# Side-chain changes in a minibinder against the spore coat protein CotE

Target, outer spore coat protein CotE from Eubacteriales: MRSIGGTKLKSSLKPYREIITKATCGDAKKVFRVSQLIPVPEGHHPTQILGATITKLQLATETNLSDTMYKPEPGIQIGGSFEIHVWYAHKNGKATEIVRQIVQFTETIPVTDFDQNILNLLDAKVEVMKSPECLETSIMKENKIKVEVEIGVYVEIVGETKVAVYTYQSDEDDD

Starting minibinder, 65 residues: GPSPYGKPLTPEQAALLRRYSNSPSMRRMFRGNKEQLRMFAEAFAKYQGAYVTEEEVDEIYEEIQ

In silico complex, binder last:
Amino acid sequence: MRSIGGTKLKSSLKPYREIITKATCGDAKKVFRVSQLIPVPEGHHPTQILGATITKLQLATETNLSDTMYKPEPGIQIGGSFEIHVWYAHKNGKATEIVRQIVQFTETIPVTDFDQNILNLLDAKVEVMKSPECLETSIMKENKIKVEVEIGVYVEIVGETKVAVYTYQSDEDDD
Amino acid sequence: GPSPYGKPLTPEQAALLRRYSNSPSMRRMFRGNKEQLRMFAEAFAKYQGAYVTEEEVDEIYEEIQ
Repeated sequence: MRSIGGTKLKSSLKPYREIITKATCGDAKKVFRVSQLIPVPEGHHPTQILGATITKLQLATETNLSDTMYKPEPGIQIGGSFEIHVWYAHKNGKATEIVRQIVQFTETIPVTDFDQNILNLLDAKVEVMKSPECLETSIMKENKIKVEVEIGVYVEIVGETKVAVYTYQSDEDDD
Repeated sequence: GPSPYGKPLTPEQAALLRRYSNSPSMRRMFRGNKEQLRMFAEAFAKYQGAYVTEEEVDEIYEEIQ
């Protein structure tokens, strides 16, 4: 290394290269509730709810990542659906029945850890963190059943970023 | 086998589960569909703070057939 005028270069520094790579550049997670009113067939008049089960959960991001991430309060909008089954008794417990409904929902998940230096947003990968669970059921006026379902989701934000990596030539050839 | 996180259905609760599962509409739904019966039985037991065994589900399923 030749040094003139107090440069900061070190002759032994390994060269580095900037690479563009896909990386996790943020995440978002939330536990939230979905409320739904489920109509019951006329004339049934439920007297007791016997149980509820949730199946067929589907999740997806609903909005363009770029639009979402550059707003003043960044968040990932997700959408999804599930099928709820509610069993109930009517006719003073002498009869039982089921209602089924597909429930659609949208939720905004606040972003809490986001790399502002990304080059490109590529994807938001949505995963179930807490499986849907029916927390409450209520028999409502006018022959409806109210349900409240709790769901937990995790969103991994993937983007392109530049990282510096040290490169060096191996001293071990053909050994 | 039974879950250590719950209690078994009481005899009264088990009788209710069996009666509800055998109602005409439920019998039609569960006939040939053991998974649907299991879903109902487990949901019913959970609402009681209890658990149901696979043996109980099997017994009810055989009655419905």

The site lay on the target's β-strands, where nonpolar Leu50, Trp87 and Ile98 were accompanied by polar Thr96 and charged Glu97, Arg100 and Glu133. The binder met it with three helices: helix 1 lay against Leu50 and Thr96, helix 2 ran along Thr96 to Ile98, and helix 3 reached from His85 and Trp87 to Thr137.

All structures and binding changes described here were computed predictions, not experimental observations. Each variant was made from, and compared with, the best design so far, called the reference.

## 1. Tyrosine 20 to serine

Changing tyrosine 20 to serine in helix 1 was expected to enhance affinity greatly. The tyrosine had rested on target Leu50 and Thr96. Serine kept the packing and backbone hydrogen bond with Thr96, while binder Leu16 took up contact with Leu50. Removing the bulky ring may have let the helix settle more comfortably. This variant became the reference.

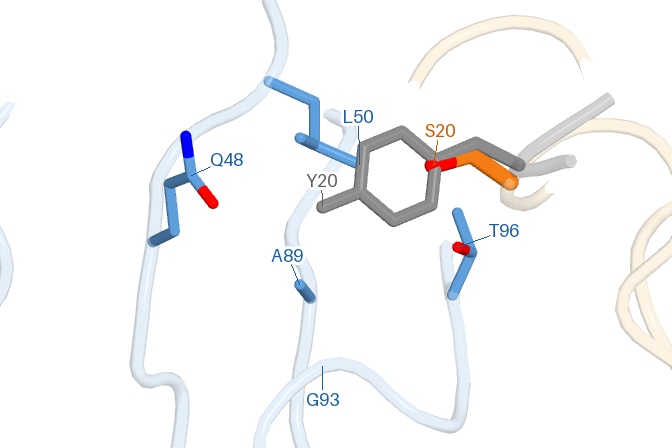
Tyrosine 20 (gray, old) to serine (orange, new), with target Gln48, Leu50, Gly93 and Thr96 in blue. Dashes in these pictures mark polar contacts in a single prediction; the text goes by what most predictions agree on, which may be fewer bonds.

## 2. Serine 23 to glutamine

The variant changing serine 23 to glutamine ranked worse. From the loop after helix 1, serine had nestled against target Thr96 and hydrogen-bonded to its backbone. With glutamine, the binder adopted a different pose in which this residue touched target Glu133. The longer side chain probably could not reproduce the short-range bond.

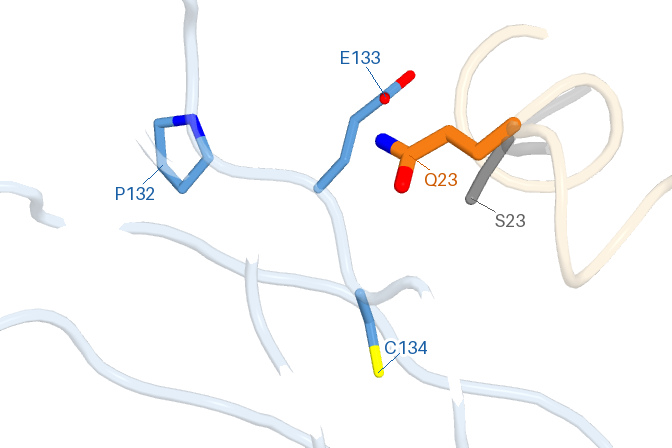
Serine 23 to glutamine near target Pro132, Glu133 and Cys134, with the old binder laid onto the new pose.

## 3. Methionine 39 to tyrosine

In helix 3, methionine 39 to tyrosine was predicted to be severely damaging. Methionine had lain across target Thr53, His85 and Trp87, whereas the variant could not be placed reliably on the target. A rigid ring may have been unable to follow a surface that suited a flexible chain.

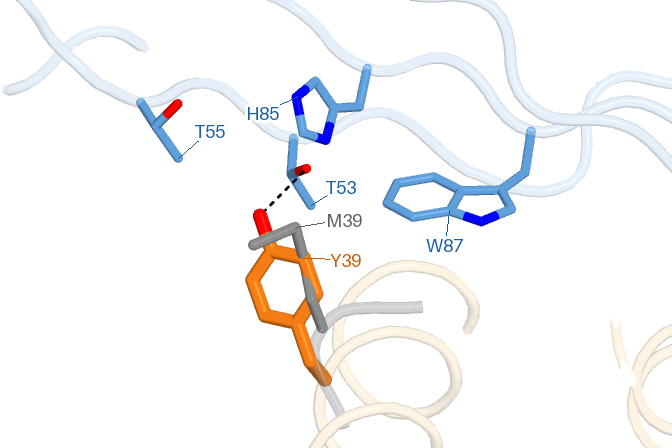
Methionine 39 to tyrosine, with target Thr53, Thr55, His85 and Trp87.

## 4. Glutamine 36 to glutamate

The predicted effect of glutamine 36 to glutamate, also in helix 3, was positive. Glutamine had only grazed target Trp87 and Arg100. Glutamate, similar in shape but negatively charged, formed a salt bridge with Arg100, the likely source of the gain. The change joined Ser20 in the reference.

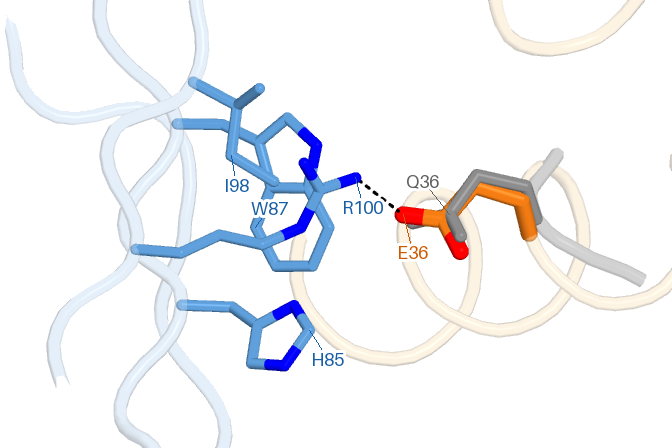
Glutamine 36 to glutamate, with target His85, Trp87, Ile98 and Arg100.

## 5. Alanine 43 to asparagine

Alanine 43 to asparagine was predicted to be tolerated, ranking about level with the reference. This helix 3 position kept its contact with target Trp87 and added Thr53, while hydrogen bonds elsewhere were both gained and lost. The differences apparently balanced, and alanine was retained.

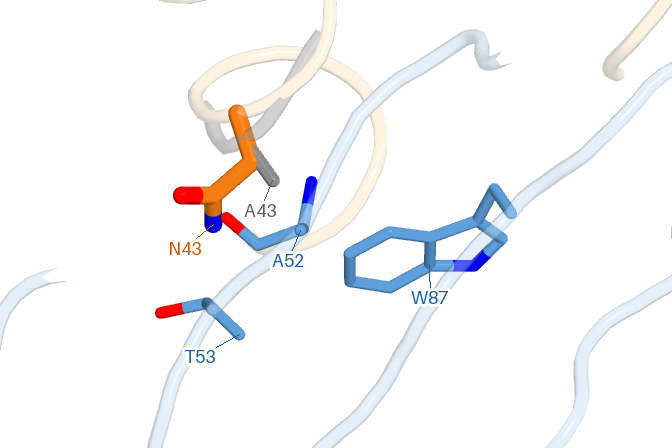
Alanine 43 to asparagine, with target Ala52, Thr53 and Trp87.

## 6. Leucine 16 to glutamate

Changing leucine 16 to glutamate in helix 1 was expected to reduce affinity sharply. Leucine had packed against target Leu50, which glutamate hardly reached. A carboxylate is costly to remove from water and was presumably a poor partner for this hydrocarbon side chain.

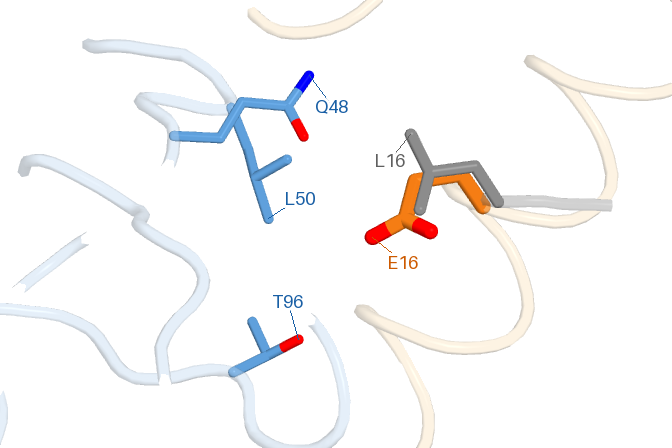
Leucine 16 to glutamate, with target Gln48, Leu50 and Thr96.

## 7. Glutamate 36 to glycine

Glutamate 36 to glycine ranked far worse. The salt bridge to target Arg100 disappeared, and glycine made no lasting contact. The binder also shifted, separating its Met26 from target Ile98 and its Met39 from target Thr53. Besides removing the charge, glycine may have loosened helix 3.

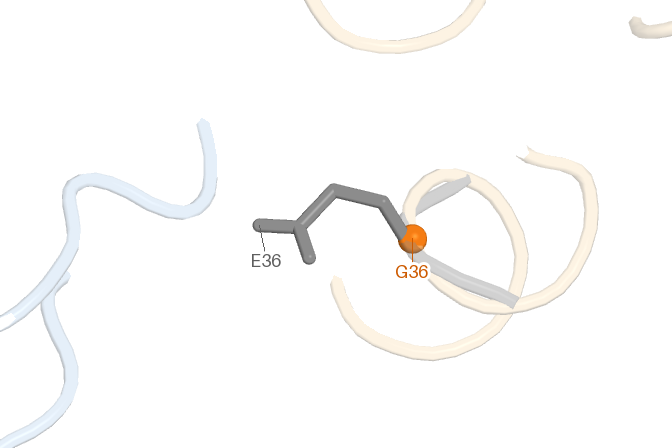
Glutamate 36 to glycine, with the old binder laid onto the new pose and no target residue near enough to draw.

## 8. Methionine 26 to glutamate

In helix 2, methionine 26 to glutamate was expected to hurt binding badly. Methionine had stretched along target Thr96, Glu97 and Ile98, and no dependable binding arrangement emerged for the variant. Lost nonpolar packing was a plausible cause, perhaps compounded by repulsion from Glu97.

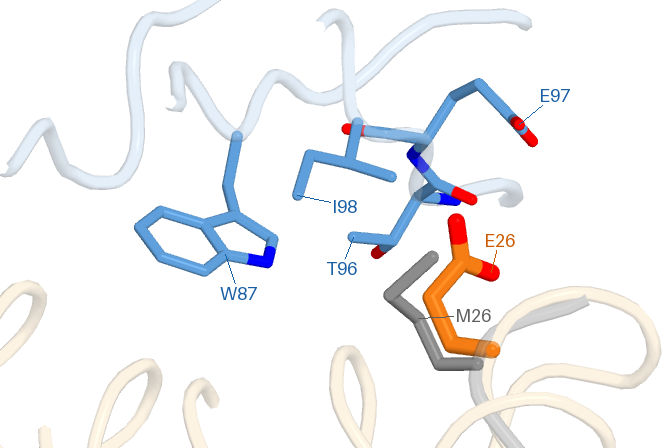
Methionine 26 to glutamate, with the variant laid onto the earlier pose beside target Trp87, Thr96, Glu97 and Ile98.

## 9. Leucine 16 to arginine

For leucine 16 to arginine, the predicted effect was strongly negative. Arginine gave up target Leu50 and hydrogen-bonded to target Gln48, while binder Ser20 gained a hydrogen bond to target Thr96. Since both charges had fared poorly here, nonpolar contact with Leu50 seemed worth more than the added polar bonds.

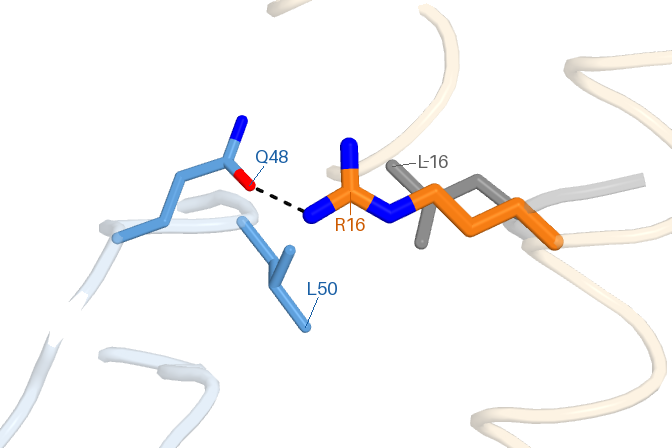
Leucine 16 to arginine, with target Gln48 and Leu50.

## 10. Methionine 26 to arginine

Methionine 26 to arginine was predicted to be highly damaging. Methionine's packing along target Thr96 to Ile98 gave way to an uncertain placement of the whole binder. Arginine might in principle have paired with target Glu97, so the result suggested that this position depended on nonpolar fit more than on charge.

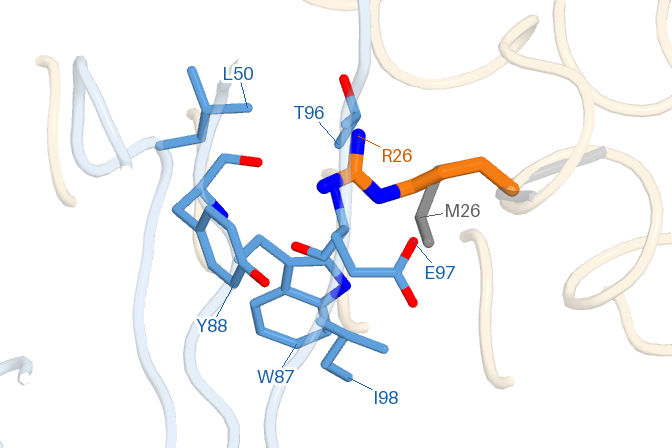
Methionine 26 to arginine, with the variant laid onto the earlier pose beside target Trp87, Thr96, Glu97 and Ile98.

## 11. Methionine 26 to tyrosine

The variant changing methionine 26 to tyrosine ranked far worse. Again, no trustworthy complex replaced the one in which methionine touched target Thr96, Glu97 and Ile98. Because tyrosine is uncharged, charge alone could not explain the results at this position. Methionine's slim, flexible shape probably mattered too.

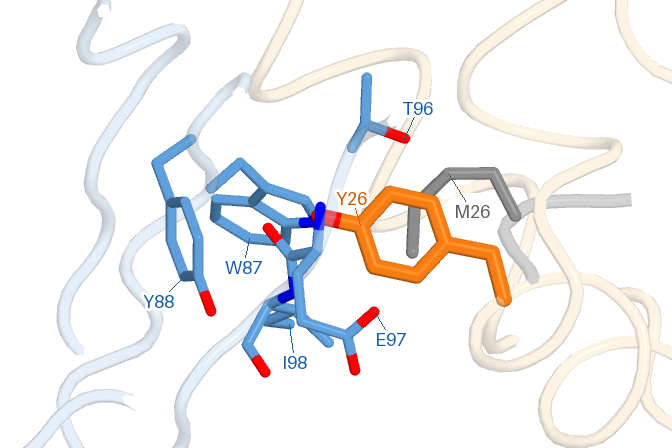
Methionine 26 to tyrosine, with target Trp87, Tyr88, Thr96, Glu97 and Ile98.

## 12. Methionine 29 to phenylalanine

Changing methionine 29 to phenylalanine in helix 2 was expected to reduce affinity greatly. Both side chains touched target Ile98, but packing was lost between binder Ser20 and target Thr96, and between binder Tyr47 and target Gly51. The stiffer ring may have disturbed the fit at a distance.

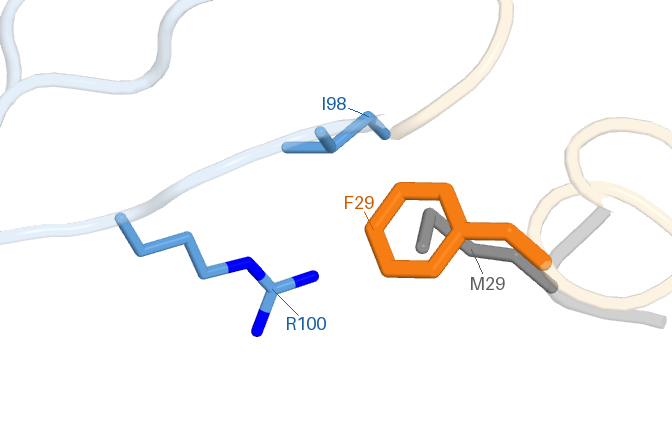
Methionine 29 to phenylalanine, with target Ile98 and Arg100.

## 13. Phenylalanine 44 to tyrosine

Phenylalanine 44 to tyrosine, in helix 3, had a large negative predicted effect. The ring still met target Leu50, but binder Glu36 lost its salt bridge to target Arg100. The added hydroxyl may have been unwelcome in nonpolar surroundings, although the contacts did not reveal why the bridge broke.

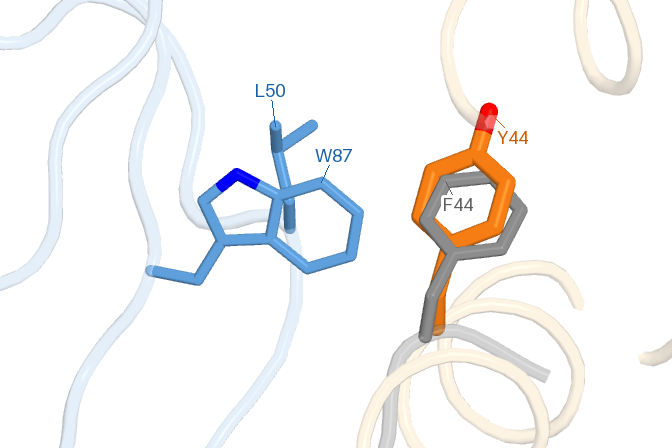
Phenylalanine 44 to tyrosine, with target Leu50 and Trp87.

## 14. Serine 20 to lysine

Serine 20 to lysine was expected to hurt. Lysine exchanged packing on target Thr96 for contact with Leu50 and a hydrogen bond to the Gly93 backbone, while binder Tyr47 lost a hydrogen bond to target Thr137. Lysine and tyrosine had both reached Leu50 and both ranked below serine, suggesting that a small residue fitted better.

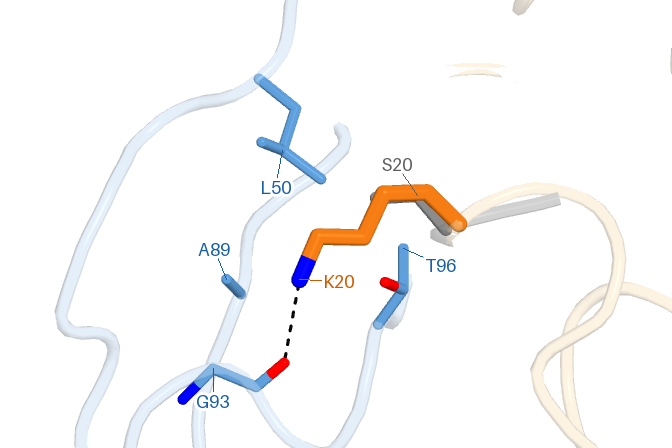
Serine 20 to lysine, with target Leu50, Ala89, Gly93 and Thr96.

## 15. Phenylalanine 40 to histidine

In helix 3, phenylalanine 40 to histidine was predicted to be advantageous. Phenylalanine had leaned on target Trp87 alone, whereas histidine also met His85 and Ile98. Binder Phe30 gained contact with target Trp87 and Ile98, and binder Ala43 with target Thr53, although some interactions with target Thr96 and Thr137 were lost. The smaller, more polar ring may have allowed closer packing around Trp87. This variant became the reference.

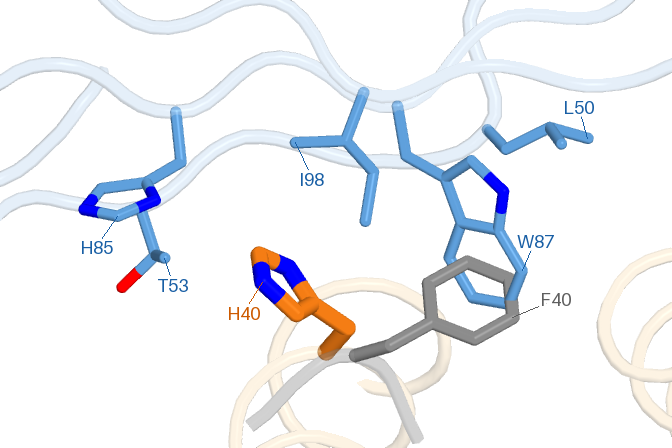
Phenylalanine 40 to histidine, with target Leu50, Thr53, His85, Trp87 and Ile98.

## 16. Tyrosine 47 to glutamine

The predicted effect of tyrosine 47 to glutamine was roughly neutral. From helix 3, tyrosine had covered target Ile49, Leu50 and Gly51 and hydrogen-bonded to the Thr137 backbone. Glutamine bonded to the Ile49 backbone instead, perhaps offsetting packing lost here and at binder Phe30 and Ala43. The reference kept tyrosine.

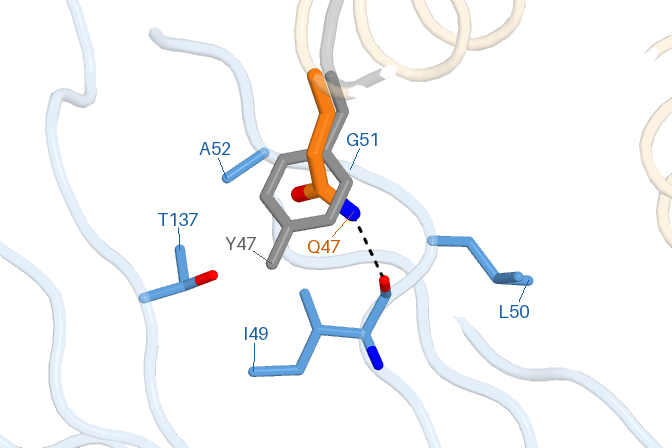
Tyrosine 47 to glutamine, with target Ile49, Leu50, Gly51, Ala52 and Thr137.

## The resulting design and the target's preferences

The best design was variant 15: GPSPYGKPLTPEQAALLRRSSNSPSMRRMFRGNKEELRMHAEAFAKYQGAYVTEEEVDEIYEEIQ

It combined tyrosine 20 to serine, glutamine 36 to glutamate and phenylalanine 40 to histidine. It ranked far better than the starting design, and its interface was predicted with confidence.

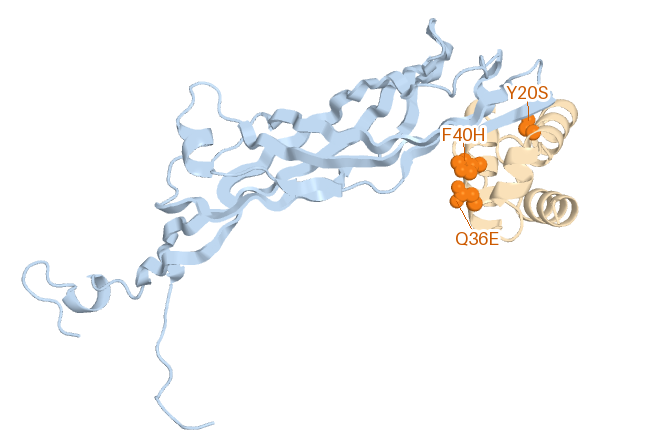
The final complex, with the target pale blue, the binder pale orange and the side chains that differ from the start as orange spheres.

The predictions favored a largely nonpolar interface, with binder Leu16 and Phe44 on target Leu50, and flexible methionines at binder positions 26 and 29 on target Ile98 and at 39 on target Thr53. Around these, they favored small serines at 20 and 23 beside target Thr96, histidine at 40 against target His85, Trp87 and Ile98, and glutamate at 36 opposite target Arg100. Binder positions 43 and 47 each accepted an amide side chain without benefit.

The predictions argued against charges at binder positions 16 and 26, aromatic rings in place of the three methionines, longer side chains at 20 and 23, glycine at 36 and a hydroxyl on the ring at 44.